The target was a DUF3718 domain-containing protein from an unclassified Psychrosphaera, and the sequence used may be just one domain of it. Its binding site combined a greasy N-terminal helix with a more polar helical stretch and the neighbouring loops.

Target sequence: MKSVLTIVLLATMFAPTYVKANDGLAETICSYIEVDNKSRLRKVLKANNIRIRNIYDSVLCDGQTMLRFAITSEANSVGGFIVSKLPVVALNTPESNGKTLVQWADEFGHSASPVVAIARDRMGE

The starting design was a 66-residue minibinder that met this site with two helices: NEEEEEEADDALLELLLRIFQLMLYQRRANGGRESPEAAALRREIKREIKELVRRKERRKARRRAA

In silico complex, binder last:
């Protein structure tokens, strides 16, 4: 059993001498996606009057679009939220690697993802 | 009691989220480079955050079912 206090104390050793971690909204959004925190993601988008469809093409998380990043992070709550907010045309559009979401998911072993299942349903309705 | 546990979990979640974001910022500022020790700590913090998020969602689900 590892102490929460031990984790906190060790983490303070990585702080870059009083510099705030949050350098921008995109990084905050990506961090919430990575840890599957749908409540915080929805809150930050609402507070900034942002719709996912409007920023989707411009925000990359570790070089991936937000939906692919949610899938690779196994962030099923956030991924379901993101996939529900994108237009079907965006789900069908090949991204920078020339693959649609479903093609990419099949190629990289994400075919069983619940998020990909939602995307297939929306694309084929 | 259950309410005190929830408040402690929420406080810890907020603290760990800030630390996680600091570590991501530091990695980006360092050209994507990260020591093995920093990476291991970041992964452990990520795991703890995901667990706290899951616990919070389970509490919400129980309240809705009640």

Nobody measured binding here; all structures and outcomes were computed. Each step mutated the incumbent, meaning the best binder so far.

Step 1 was Phe20 to Tyr, and with it the binder was expected to bind far less tightly. Phe20, in the first helix, had rested against target Ser31, Glu34 and Val35, whereas the variant could not be placed reliably. Tyrosine adds only a hydroxyl, so this spot may have lacked the room or a hydrogen-bonding partner for it.

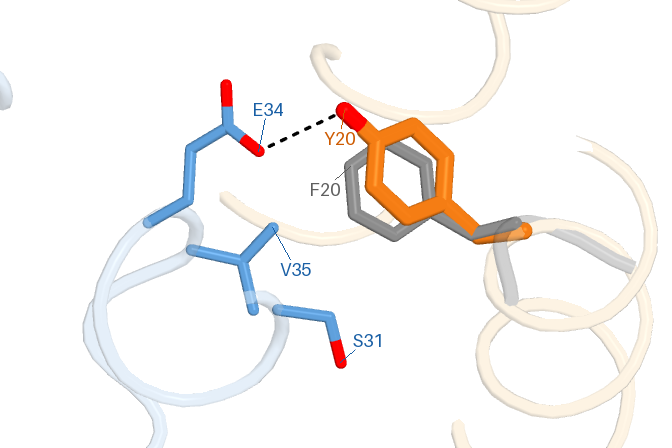
Phe20 to Tyr near target Ser31, Glu34 and Val35, with the old side chain gray, the new one orange and target residues blue. In every panel, a dashed line is a polar contact in that particular model; the text counts only contacts that most of the models share.

When step 2 changed Glu44 to His in the second helix, predicted binding stayed put. The glutamate had only grazed target Ile7, and histidine merely brushed Ile7 and Ser3, as you might expect at the rim of an interface. Binder Leu15 and Leu41 lost touch with target Val8 and Phe14, respectively. A tie did not replace the incumbent.

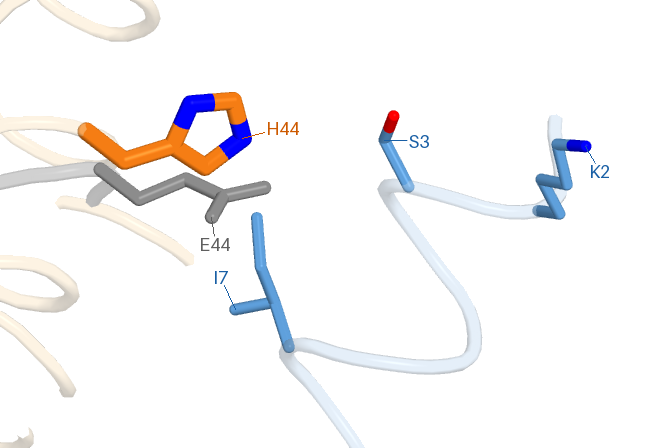
Glu44 to His beside target Lys2, Ser3 and Ile7.

In step 3, modelled binding by the Gln21 to Arg variant trailed the incumbent's badly. Gln21, in the first helix, had hydrogen-bonded to target Ser31, and arginine left no dependable binding pose. A longer, charged side chain plausibly fitted poorly against that small hydroxyl group.

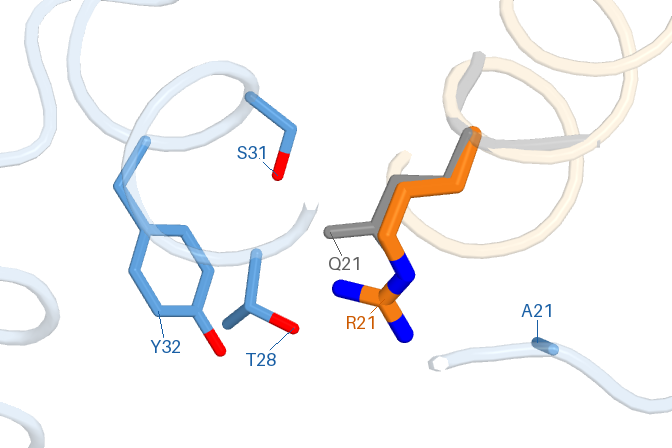
Gln21 to Arg near target Thr28, Ser31 and Tyr32.

The Gln21 to Leu variant of step 4 was predicted to bind far less avidly. Again no trustworthy complex emerged. Leucine is closer to glutamine in size but cannot hydrogen-bond to target Ser31, which suggested that polarity mattered here as well as fit.

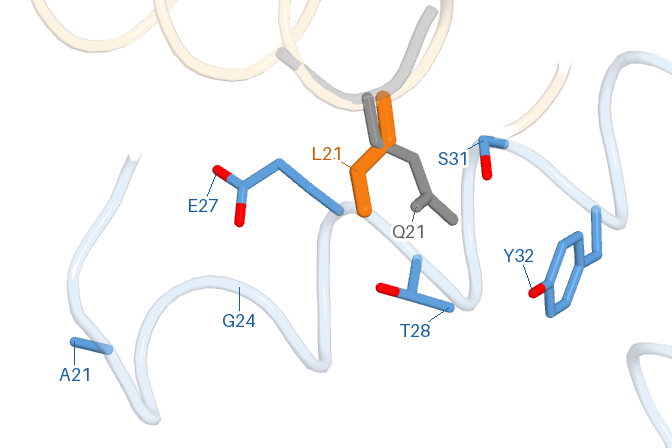
Gln21 to Leu among target Glu27, Thr28, Ser31 and Tyr32.

Step 5, Leu17 to Ile, gave much weaker computed binding. Leu17, in the first helix, had leaned on target Tyr32, while isoleucine only skimmed Tyr32 and Asn37. Isoleucine is just as greasy but branches next to the backbone, so it probably reached the target less well.

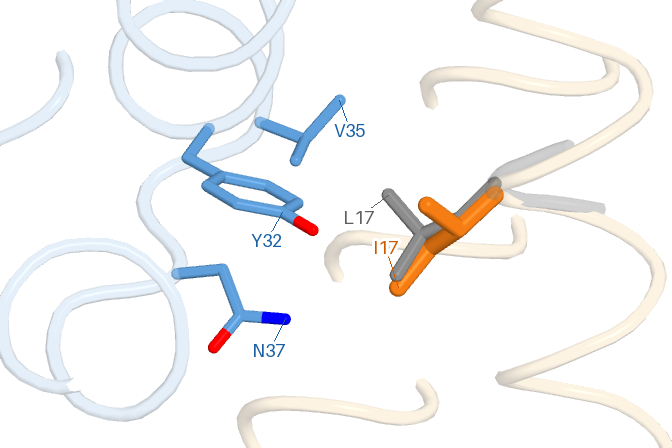
Leu17 to Ile near target Tyr32, Val35 and Asn37.

With Leu15 to Ile, Phe20 to Val and Ile49 to Ala in step 6, the binder was expected to hold far less tightly. Position 15 lost target Val8, and Val20 kept target Ser31 but gave up Glu34 and Val35. Ala49, in the second helix, still met target Val35. Lost hydrophobic bulk was a plausible cause, though no single mutation could be blamed.

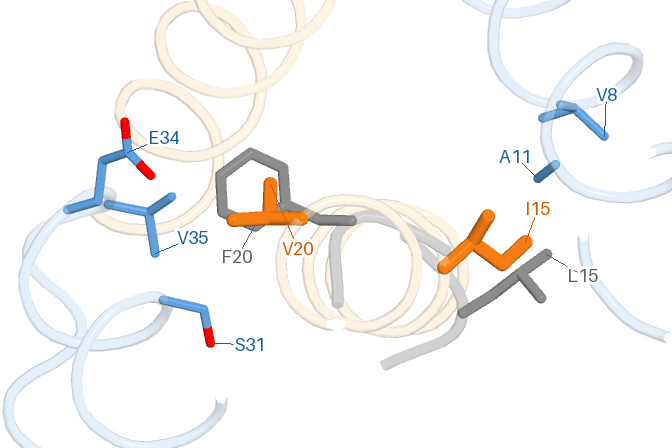
Phe20 to Val and Leu15 to Ile, with target Val8, Ala11, Ser31, Glu34 and Val35.

When step 7 combined Leu15 to Arg, Phe20 to Tyr and Leu22 to Gly, predicted binding fell sharply. The variant had no reliable pose. Arginine put a charge where leucine had met target Val8, and glycine tends to loosen helices, but Tyr20 alone had already been enough for a large drop.

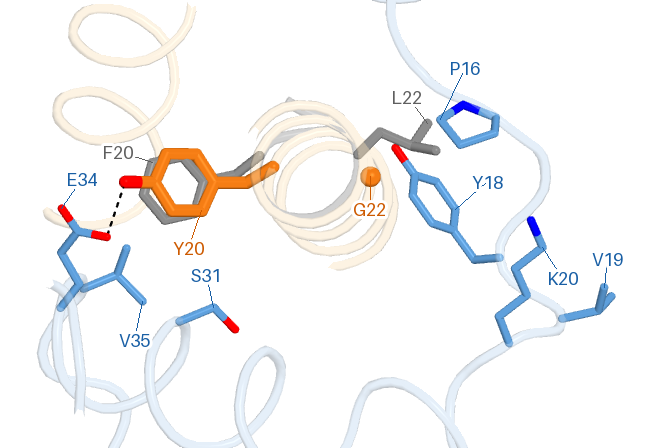
Phe20 to Tyr and Leu22 to Gly, with target Pro16, Tyr18, Ser31, Glu34 and Val35.

In step 8, computed binding by the Leu22 to Val variant resembled the incumbent's. Leucine had lightly touched Pro16 in a target loop, and valine settled against target Ala11 instead. Trading one small nonpolar contact for another apparently offered little, and the starting design stayed.

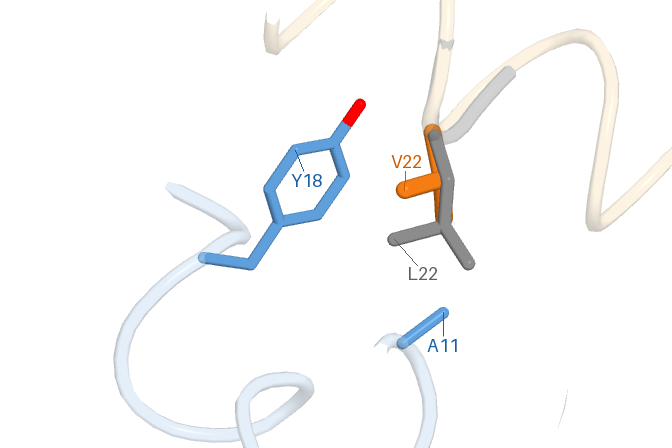
Leu22 to Val near target Ala11 and Tyr18, with the old binder laid onto the new pose.

The Leu17 to Met variant of step 9 was predicted to bind more avidly, and it became the incumbent. Methionine kept target Tyr32 and also reached Ser31 and Val35. Its long, unbranched, flexible chain probably followed this surface better than leucine or isoleucine could. The gain came even though binder Phe20 lost target Ser31 and binder Arg28 lost its salt bridge to target Glu27.

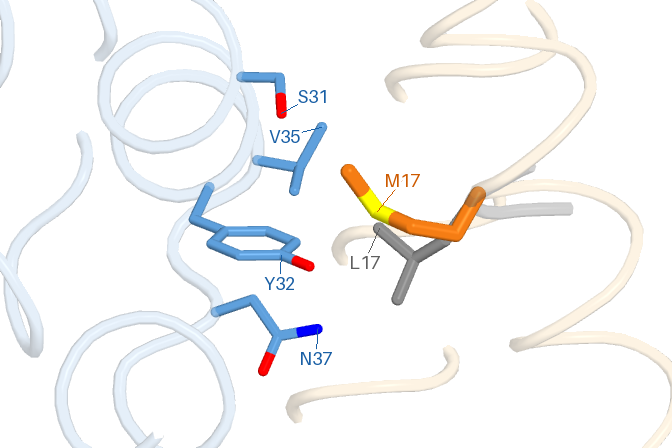
Leu17 to Met with target Ser31, Tyr32, Val35 and Asn37.

Step 10 made Ser35 to Pro, Glu37 to Ala and Glu48 to Arg; modelled binding was stronger, and all three were carried forward with Met17. The contacts did not explain this. Binder position 35, in the loop, had no lasting contact either way, Ala37 just grazed target Phe14, and Arg48 gave up the glutamate's contact with target Val4. A stiffer loop or reduced negative charge might have helped, but no mutation was tested alone.

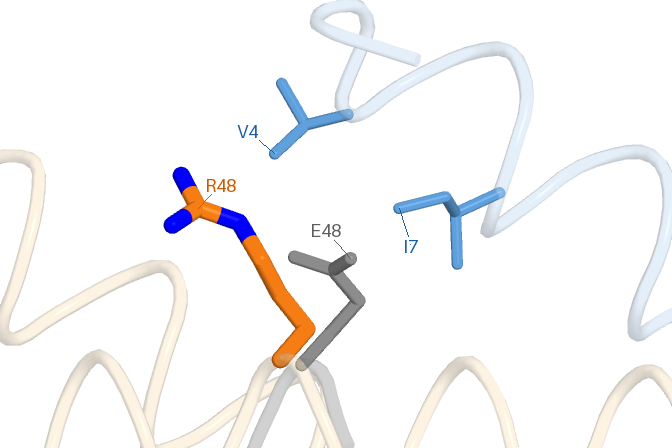
Glu48 to Arg near target Val4 and Ile7.

With Phe20 to Ile in step 11, the binder was expected to bind much less tightly than the new incumbent. The ring had covered target Glu34 and Val35, whereas isoleucine hardly reached Val35. Together with the tyrosine and valine variants, this suggested a need for a broad, flat side chain without a polar tip.

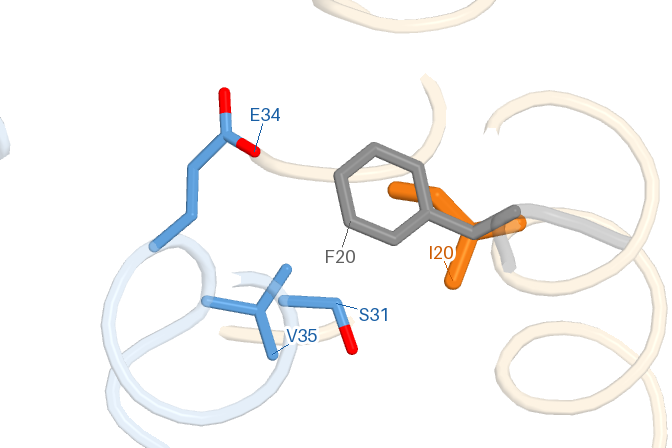
Phe20 to Ile beside target Ser31, Glu34 and Val35.

When step 12 changed Glu14 to Asp in the first helix, predicted binding held level, and the mutation was not kept. The shorter acid still formed the salt bridge with target Arg40, so charge may have mattered more than length.

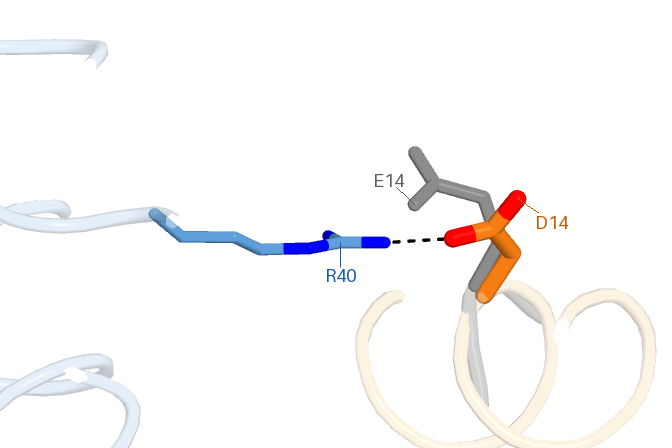
Glu14 to Asp with target Arg40.

In step 13, modelled binding by the variant carrying Leu24 to Tyr, Leu41 to Val and Lys50 to Ile fell far behind the incumbent's. Tyr24 added target Glu27 and Cys30 to the existing Ser31 contact, Val41 retained only target Leu10, and Ile50 lost lysine's hydrogen bond to the backbone of target Ser73. The whole binder shifted, with its Gln21 switching from target Ser31 to Thr28. The bulky tyrosine may have pushed it aside, but the three effects could not be separated.

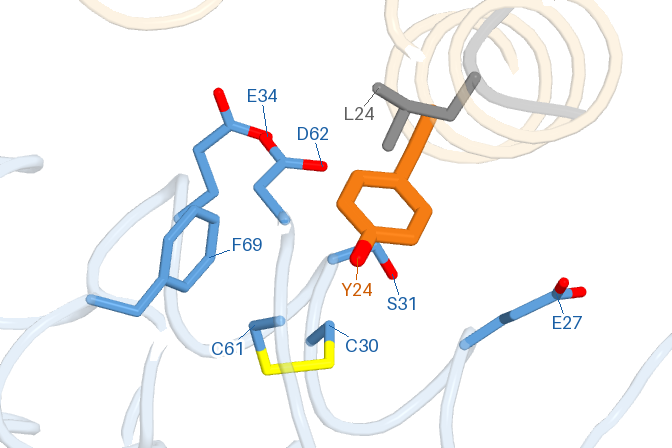
Leu24 to Tyr among target Glu27, Cys30, Ser31, Glu34 and Asp62.

The Leu41 to Ala variant of step 14 was predicted to bind about as well as the incumbent, which stayed. Leu41, in the second helix, had lain against target Leu10, Ala11 and Phe14, while alanine only brushed Ile7. That hydrophobic patch looked important, yet apparently contributed little overall.

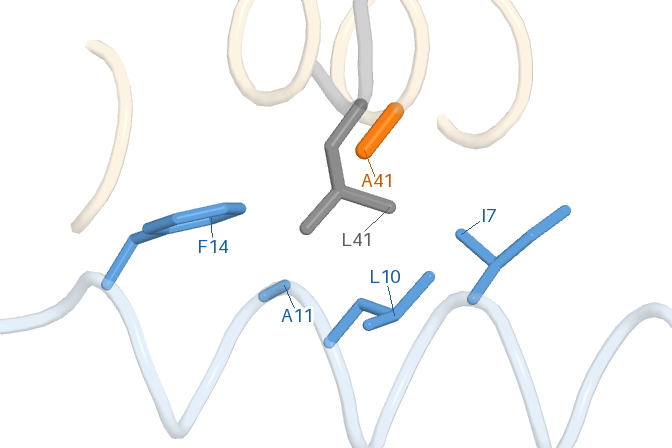
Leu41 to Ala with target Ile7, Leu10, Ala11 and Phe14.

Step 15, Gln21 to Asn, gave weaker computed binding. The hydrogen bond to target Ser31 survived, but binder Met17 lost that serine and binder Tyr25 lost target Asp23. The shorter amide perhaps kept its bond at the expense of nearby packing, which would fit a milder penalty than arginine or leucine had brought.

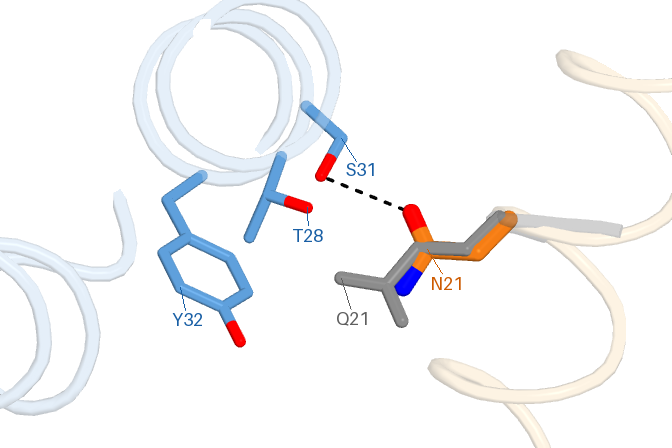
Gln21 to Asn near target Thr28, Ser31 and Tyr32.

With Lys46 to Ile in step 16, the binder was expected to bind about as tightly, so lysine stayed. This second-helix position lost its salt bridge to target Glu34, but isoleucine sat against both Glu34 and Val35. Added nonpolar contact may have offset the missing charge pair.

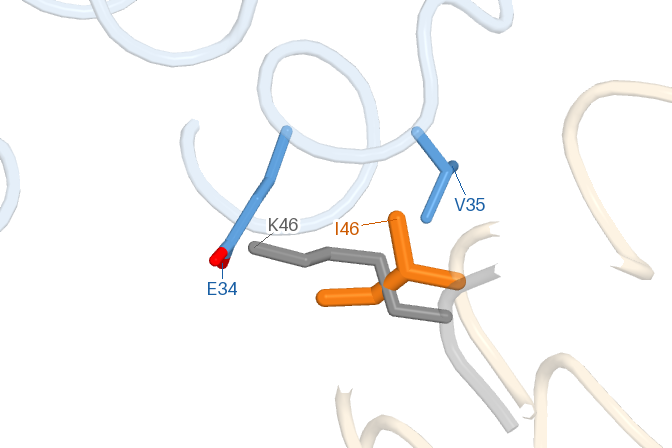
Lys46 to Ile beside target Glu34 and Val35.

When step 17 made Leu12 to Glu, Met17 to Leu and Tyr25 to Arg, predicted binding went down. Glu12 let go of target Val4, Leu17 made only glancing contacts, and Arg25 left target Asp23 and scarcely reached Glu27. Undoing the methionine probably contributed, given step 9, though its share was unknown.

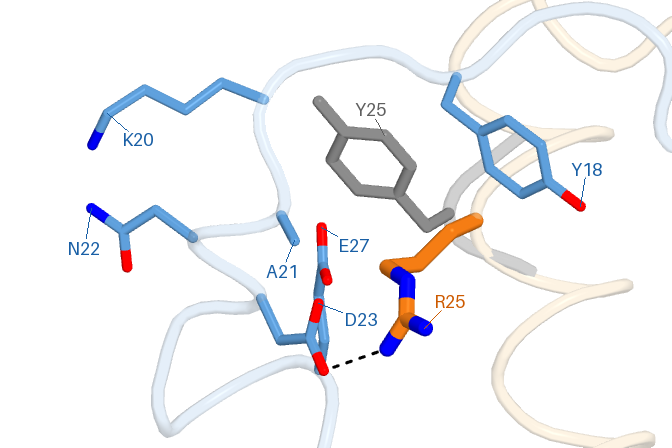
Tyr25 to Arg near target Tyr18, Asp23 and Glu27.

In step 18, modelled binding by the Ile19 to Pro variant trailed the incumbent's. Isoleucine had contacted target Val8 and Ala11, and proline kept only Val8. Proline also lacks the backbone hydrogen a helix needs, so distortion of the first helix could explain why binder Met17, Tyr25 and Arg28 changed contacts too.

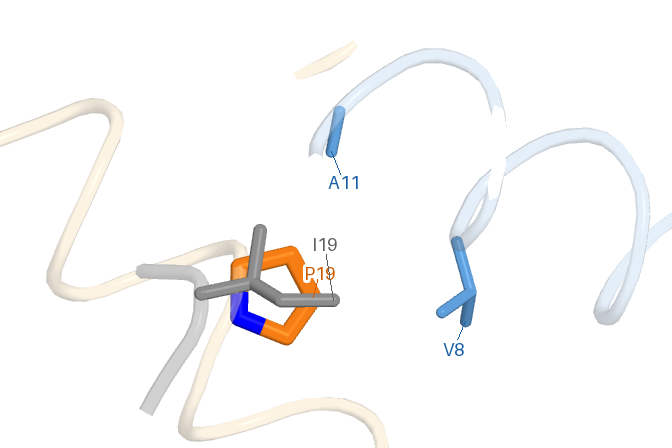
Ile19 to Pro with target Val8 and Ala11.

The best design overall came from step 10, carrying Leu17 to Met, Ser35 to Pro, Glu37 to Ala and Glu48 to Arg. It was predicted to bind far better than the start, with a confidently modelled interface.

Final sequence: NEEEEEEADDALLELLMRIFQLMLYQRRANGGREPPAAAALRREIKRRIKELVRRKERRKARRRAA

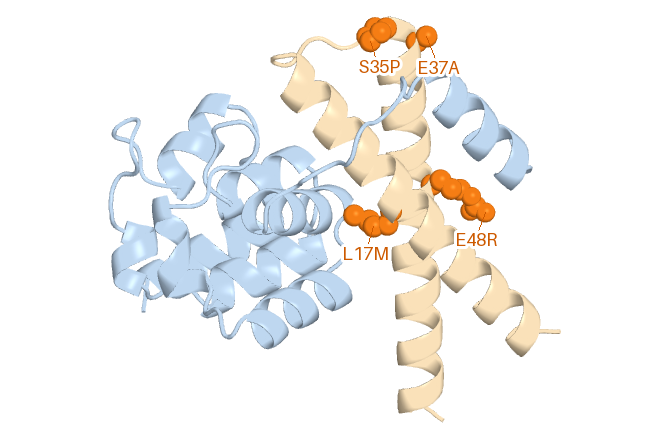
The final complex, with the target pale blue, the binder pale orange and side chains that differ from the start as orange spheres.

For this target, the predictions favored a first helix presenting three side chains to the stretch from target Ser31 to Val35: flexible methionine at 17, plain phenylalanine at 20 and hydrogen-bonding glutamine at 21. Around them, the best design kept nonpolar residues at binder positions 12, 15 and 19 against the target's greasy helix, and an acid at 14, of either length, facing target Arg40. Binder Pro35, Ala37 and Arg48 were favored as a set, while positions 22, 41, 44 and 46 each tolerated the substitution tested alone. The predictions argued against isoleucine at 17, a hydroxyl or a smaller branched residue at 20, a shorter, charged or nonpolar residue at 21, and proline at 19 within the helix.